Design review of a minibinder against a bacterial four helix bundle protein

The target was a four helix bundle protein from bacteria.

Target sequence: MAKIERFEDLQSWQKGRQLANQIHEFCERASFAKDFRLRSQVEDAAGSVMRNIAEGFDAGSNPEFIRFLKMSRRSASEVQSELYLALDRKYINEKELHLAYSQPNSLRSCLVM

Starting binder sequence: SREAAQTLLALIGEPHTEETLRLIARALKEIDRREGVDEEFFETVFDVLGLSPEEARRVMELYRELP

Structure prediction before any mutation:
């Protein structure tokens, strides 16, 4: 197991960062960029995943730790929900949705399990 | 403890081997000893770590065996 000394060493933080970068790239598309409300919501949620993992790493108590974990999981769920809206509005396709977050019935389902 | 909580965070995304499940159980026991935990804490940790019901059951077995 890799040595963990700072939140940047966490795989979960690194994956959250990758997700946030992917979402930003989606939001820069001409079709997506003009949907200010959805763009703001999904970019904020993606940033919150990263932020809450980092704050959980530095949490000073169990209640604080679990609160940040719950907030990160909630933000990840929000990103997933908002990416389905992006799919429905045709800003992204189904492959891109699965790259960002796995569905149980895809080649990416092992990441969810 | 902070170190035990950081261990749990480090295990997010790791394969769920027997060794990993033992590390989870040890971290949970340490946290419980130091500050106490409730059922919600276990459920949240298991959900975040993505444990199957079988893996969660195994962690609880290992947890109960620890002093």
């Amino acid at each position: 197991m890799a040595k963990i000394e700072r939140f940047e060493d966490l795989q979960s933080w690194q994956k959250g960062r990758q997700l946030a970068n992917q979402i930003h790239e989606f939001c820069e598309r001409a079709s997506f960029a003009k949907d200010f409300r959805l763009r703001s919501q999904v970019e904020d949620a993606a940033g919150s995943v990263m932020r809450n993992i980092a704050e959980g790493f530095d949490a000073g108590s169990n209640p604080e730790f679990i609160r940040f974990l719950k907030m990160s999981r909630r933000s990840a769920s929000e990103v997933q929900s908002e990416l389905y809206l992006a799919l429905d509005r045709k800003y992204i396709n189904e492959k891109e949705l699965h790259l960002a977050y796995s569905q149980p019935n895809s080649l990416r389902s092992c990441l969810v399990m | 403890s902070r170190e035990a909580a950081q261990t749990l965070l480090a295990l997010i995304g790791e394969p769920h081997t027997e060794e990993t499940l033992r590390l989870i159980a040890r971290a949970l026991k340490e946290i419980d000893r130091r500050e106490g935990v409730d059922e919600e804490f276990f459920e949240t940790v298991f959900d975040v770590l993505g444990l199957s019901p079988e893996e969660a059951r195994r962690v609880m077995e290992l947890y109960r065996e620890l002093p």

All structures and all gains or losses in binding described here were computed predictions, and none was checked by experiment.

Trial 1 made the binder substitution Gln6→Met, which was inferior to the starting design by the score. Gln6, in the first helix, had rested against target Phe57 and hydrogen bonded to its backbone. The methionine variant could not be placed reliably on the target. Its side chain cannot donate a hydrogen bond, which may explain the loss.

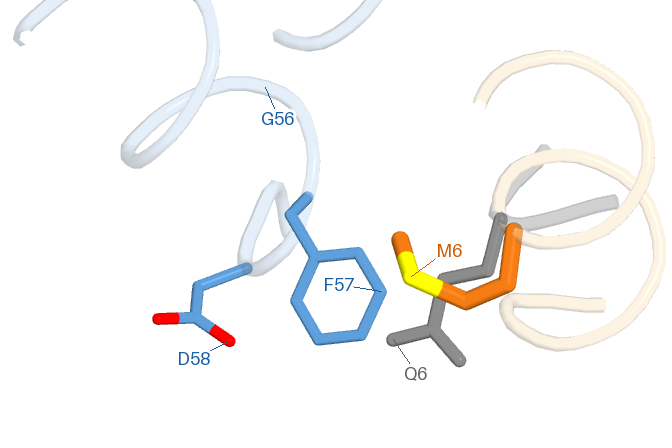
Gln6→Met overlaid on the earlier pose, with the old side chain in gray, the new one in orange and target Gly56, Phe57 and Asp58 in blue. Only one of the repeated predictions is pictured each time, with dashes for its possible hydrogen bonds; the text goes by what most predictions agree on, which may be fewer bonds.

Trial 2 tried Gln6→Glu, and the score again rated the variant inferior. Glutamate still lay against target Phe57 but made no bond to its backbone, and binder Glu40 lost its packing against target Lys70. Since glutamate has nearly the shape of glutamine, the likely cause was the exchange of a hydrogen bond donor for a negative charge.

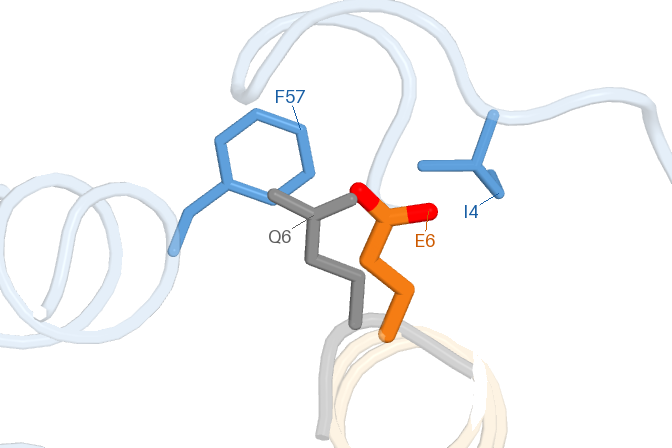
Gln6→Glu beside target Ile4 and Phe57.

Trial 3 combined Gln6→Tyr with Glu35→Arg and was far inferior by the score. Glu35, in the loop before the binder's third helix, had hydrogen bonded to both the side chain and the backbone of target Asn62. No dependable binding arrangement emerged. Two polar contact sites had changed together, so the damage could not be assigned to either.

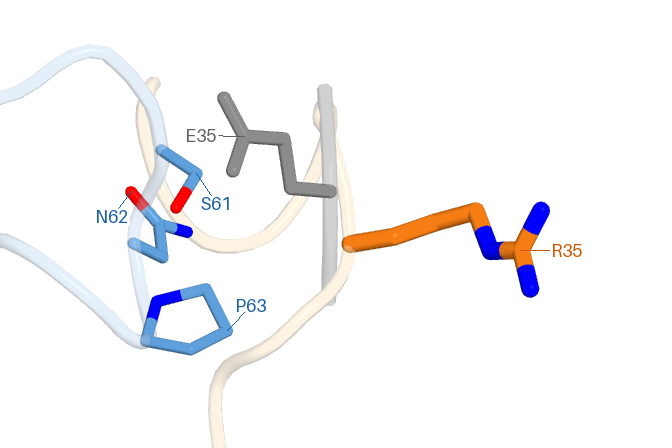
Glu35→Arg overlaid on the earlier pose, near target Ser61, Asn62 and Pro63.

In trial 4, Arg34→Ala and Asp47→Ala gave a design that was superior by the score. Position 34, in the binder's second helix, had no lasting contact with the target before or after. Asp47, in the third helix, had formed a salt bridge with target Arg73, which alanine only grazed. Elsewhere, binder Ile12 gained contact with target Cys110, and binder Glu35 with target Ser61. These contacts did not clearly explain an improvement that came with the loss of a salt bridge. Both substitutions were carried forward in the best design so far.

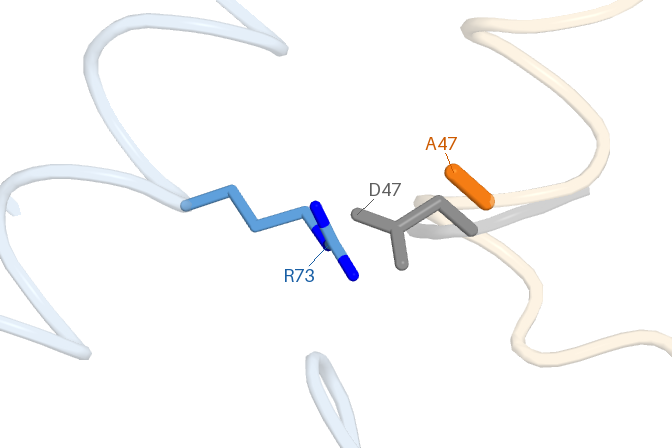
Asp47→Ala beside target Arg73.

Trial 5 introduced Glu40→Tyr and Val48→Tyr, a pair far inferior by the score to the best design so far. On the binder's third helix, Glu40 had made a salt bridge with target Lys70, and Val48 had sat against target Leu69. The variant had no convincing position on the target. Loss of the charge pair, crowding by the larger rings, or both could have been responsible.

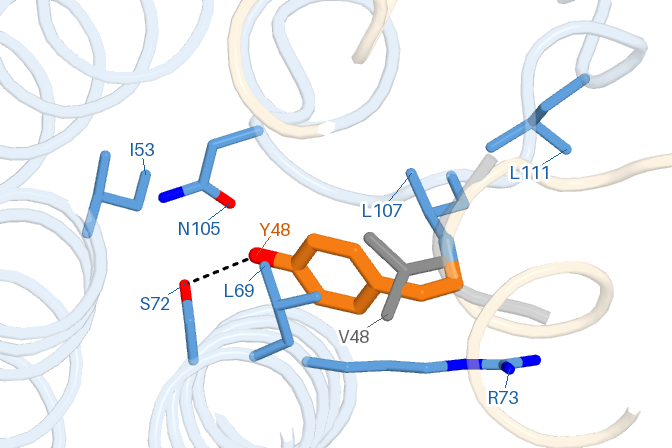
Val48→Tyr among target residues including Ile53, Leu69, Arg73 and Leu107.

Trial 6 paired Glu35→His with Phe41→Ser, and by the score the result was inferior. Histidine touched target Asn62 and Pro63 without the hydrogen bonds that glutamate had made. Phe41, in the binder's third helix, had covered target Asn62, Phe65 and Ile66, whereas serine only brushed target Ile66 and Lys70. Other contacts rearranged, and the backbone of binder Gly36 lost its bond to target Asn62. Lost hydrogen bonds and lost hydrophobic packing were both plausible causes.

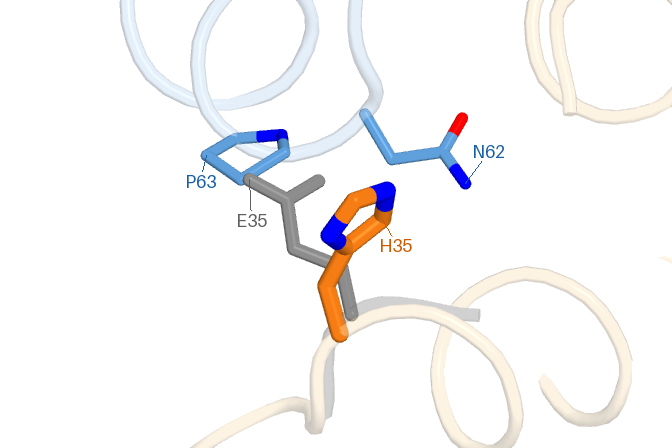
Glu35→His near target Asn62 and Pro63, with the old binder overlaid on the new pose.

With Glu35→Leu and Glu40→Trp, trial 7 was inferior by a wide margin on the score. The two glutamates had supplied hydrogen bonds to target Asn62 and the salt bridge to target Lys70. No trustworthy complex was predicted, although hydrophobic side chains would be expected to suit these polar partners poorly.

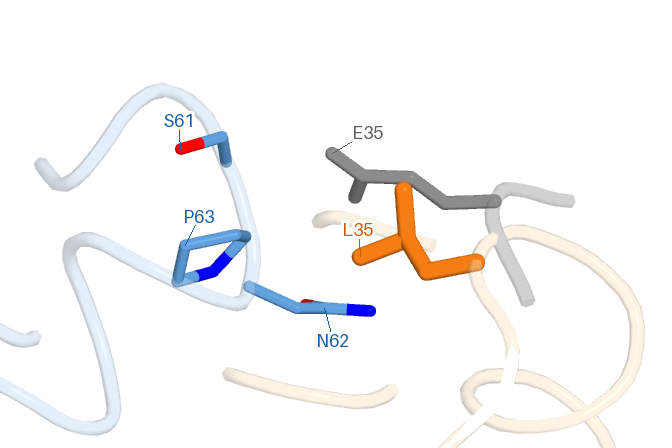
Glu35→Leu beside target Ser61, Asn62 and Pro63.

Trial 8 made the single substitution Gln6→Arg, which proved superior by the score. Arginine kept both the packing against target Phe57 and the bond to its backbone, and added a salt bridge with target Asp58. Binder Arg2 gave up its own bridge to that aspartate and instead met target Gly60, Ser61 and Asn62. Position 6 thus seemed to favor a hydrogen bond donor, which methionine and glutamate lacked, with a further benefit from positive charge. Arg6 was carried forward.

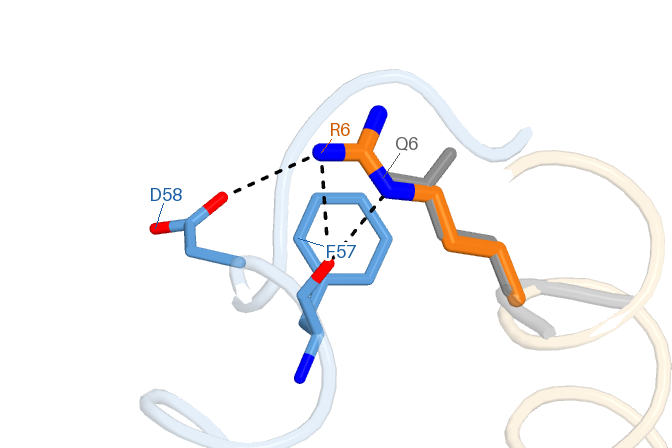
Gln6→Arg beside target Phe57 and Asp58.

Trial 9 tested Glu35→Leu with Ala47→Tyr, and the score marked it as greatly inferior. Binder Glu35 had bonded to the backbone of target Asn62, while binder Ala47 by then rested against target Arg73. The variant's placement was too uncertain for its contacts to be read. Leucine could not have kept the hydrogen bond and tyrosine may have been too bulky, but neither was tested alone.

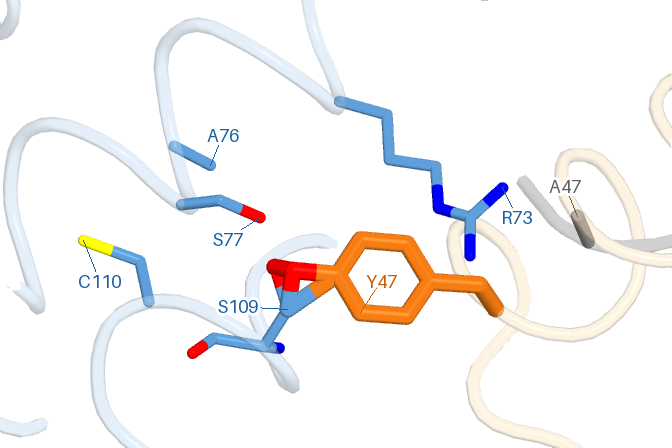
Ala47→Tyr near target Arg73, Ala76, Ser77, Ser109 and Cys110.

Trial 10 brought together Ile31→Ser and Ala47→Asp and was superior by the score. In the binder's second helix, Ile31 had scarcely reached target Asn62, whereas Ser31 hydrogen bonded to it through the binder backbone. The restored Asp47 formed salt bridges with target Arg73 and Arg108, a natural match for that basic patch. Binder Thr44 gained contact with target Leu69, while binder Arg2 lost its contacts with target Gly60, Ser61 and Asn62. Either substitution might have carried the gain, especially as removing Asp47 had been part of an improvement in trial 4. Both joined Arg6 and Ala34 in the best design so far.

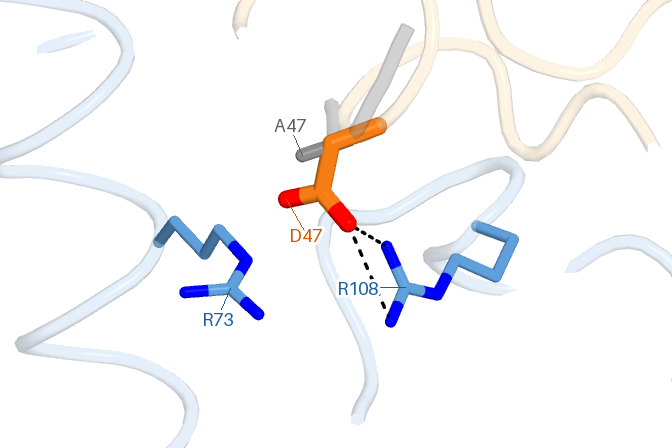
Ala47→Asp beside target Arg73 and Arg108.

In trial 11, Phe41→Val and Leu49→Val left the design far inferior by the score. Val41 reached only target Ile66, giving up the ring's contacts with target Asn62 and Phe65, and binder Ser31 lost its backbone hydrogen bond. Position 49, also in the third helix, had no persistent target contact in either form. As in trial 6, the result suggested a need for a large side chain at 41, though an effect of Val49 on the binder's own fold could not be excluded.

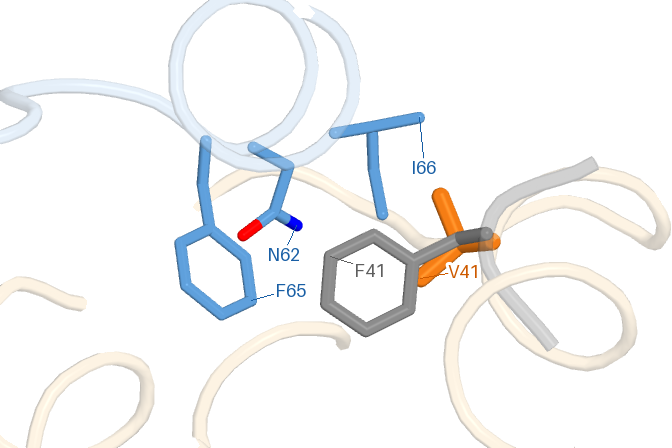
Phe41→Val beside target Asn62, Phe65 and Ile66.

Trial 12 made Arg6→Glu and Glu35→Gly, which the score placed as far inferior. Glu6 still touched target Phe57, but lost the backbone bond and the salt bridge to target Asp58, whose charge it would be expected to repel. Gly35 bonded to target Asn62 through its own backbone but no longer packed against it or target Ser61. Among other shifts, the bonds from binder Glu14 to target Gln11 and from binder Gly36 to target Asn62 disappeared. The outcome agreed with trial 2, although a more flexible loop may also have contributed.

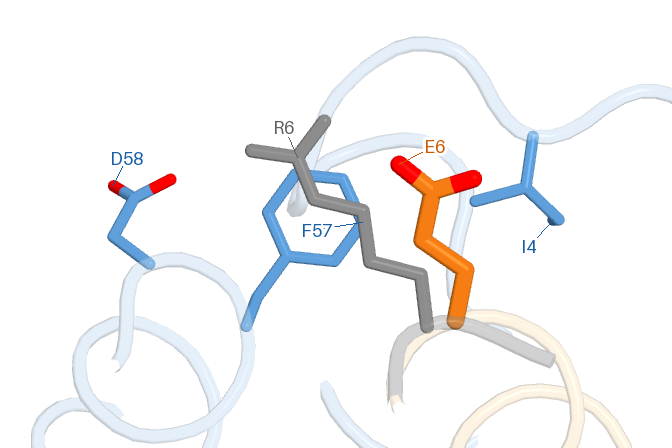
Arg6→Glu near target Ile4, Phe57 and Asp58.

Ala5→Val and Ile12→Leu, in trial 13, were greatly inferior by the score. Val5, in the binder's first helix, kept alanine's contact with target Phe65 and added target Phe57. Leu12, in the following loop, lay against target Ser12 as isoleucine had. However, binder Arg6 and Glu14 lost their hydrogen bonds to the target, and binder Thr44 left target Leu69. The altered side chain shapes may have nudged the binder enough to break these contacts.

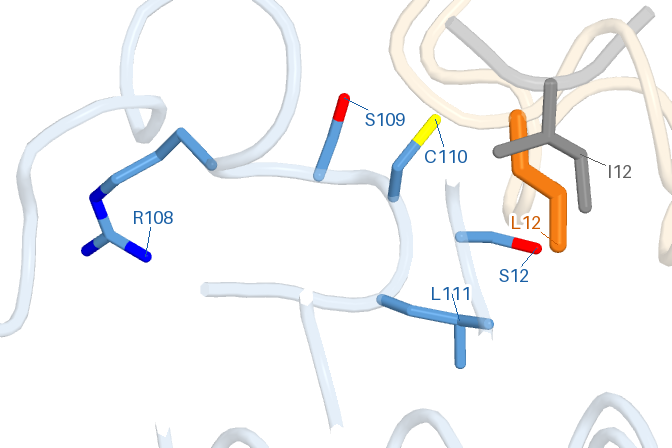
Ile12→Leu near target Ser12 and the stretch from Arg108 to Leu111.

Trial 14 combined Arg6→Leu with Val48→Asp, and by the score it was far inferior. The prediction did not settle on a reliable complex. Leucine could offer neither the hydrogen bond to target Phe57 nor the salt bridge to target Asp58, and aspartate put a charge where valine had met the hydrophobic target Leu69. Either mismatch might have been enough.

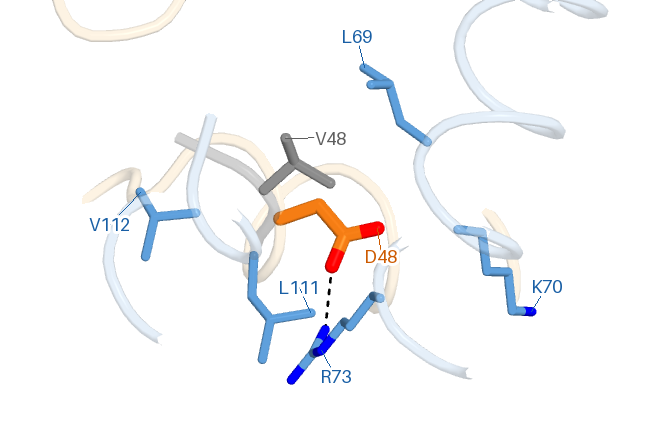
Val48→Asp near target Leu69, Lys70, Arg73, Leu111 and Val112.

For Leu9→Val with Val37→Ser in trial 15, the score showed a greatly inferior design. Leu9, in the binder's first helix, had nestled among target Leu10, Phe57 and Phe65, while the shorter valine met target Gly56 and Phe65. In the binder's loop, Ser37 and Glu35 each gained a hydrogen bond to target Asn62, which Val37 had only skimmed. Binder Arg6 and Glu14 lost their hydrogen bonds, however, and binder Ala10 left target Ile4. Poorer seating of the first helix probably outweighed the new bonds.

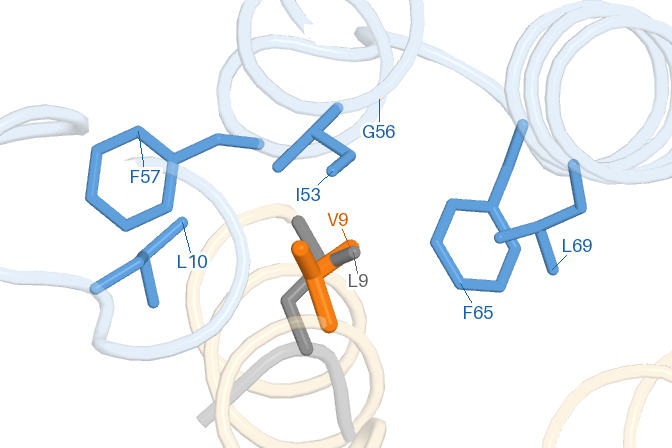
Leu9→Val among target residues including Leu10, Gly56, Phe57 and Phe65.

Trial 16, Glu65→Gln, was about level by the score with the best design so far. This position in the binder's fourth helix had no sustained contact with the target as either residue, so its charge probably mattered little. The substitution was not kept.

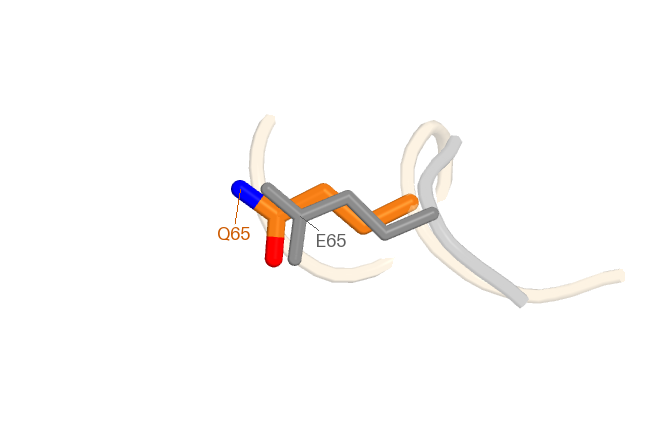
Glu65→Gln on the binder, with no target residue near enough to be drawn.

Trial 17 made Glu14→Ile, which was far inferior by the score. Glu14, in the loop after the binder's first helix, had hydrogen bonded to target Gln11, and isoleucine found no stable contact in its place. The binder shifted on the target, and its Ala10 lost contact with target Ile4. As this substitution stood alone, it suggested that the polar contact helped hold the binder in position.

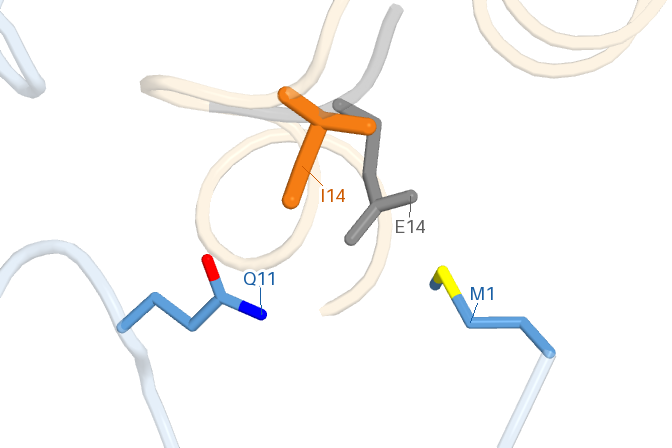
Glu14→Ile near target Met1 and Gln11.

The best design overall came from trial 10. It differed from the start by Gln6→Arg, Ile31→Ser and Arg34→Ala, with position 47 back at aspartate. It was far superior to the starting design by the score, and its interface was predicted with confidence.

Final binder sequence: SREAARTLLALIGEPHTEETLRLIARALKESDRAEGVDEEFFETVFDVLGLSPEEARRVMELYRELP

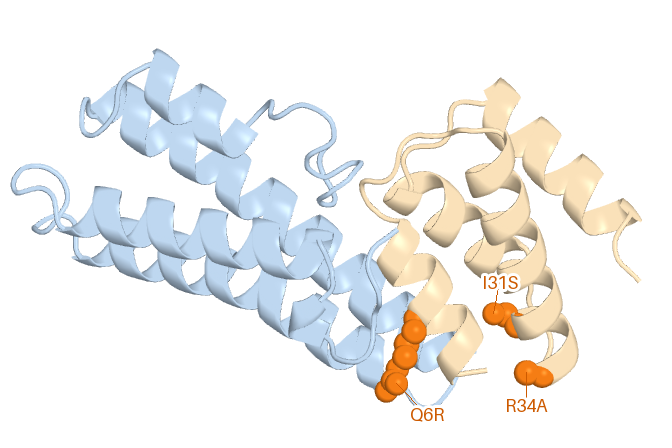
The final complex, with the target in pale blue, the binder in pale orange and the side chains that differ from the start as orange spheres.

The predictions favored a hydrophobic center surrounded by matched polar contacts. Binder Ala5, Leu8, Leu9 and Phe41 gathered around target Phe65, with binder Leu9 also meeting target Phe57, and binder Thr44 and Val48 meeting target Leu69. The clearest preferences, from single substitutions, were for arginine at binder position 6, able to bond to the backbone of target Phe57 and pair with target Asp58, and for a hydrogen bonding residue such as glutamate at 14, facing target Gln11. Paired substitutions gave less direct support for keeping binder Glu35 at target Asn62 and binder Glu40 at target Lys70. Binder Asp47 matched target Arg73 and Arg108, but its separate value, like that of binder Ser31 and Ala34, remained unresolved.

Predicted binding fell with methionine or glutamate at binder position 6 and with isoleucine at 14. It also fell in pairs that shrank Leu9 or Phe41, replaced Glu35, put an aromatic ring at 40, put tyrosine or aspartate at 48, or combined Val5 with Leu12. The predictions argued for avoiding those changes, although they did not show which member of each pair did the harm.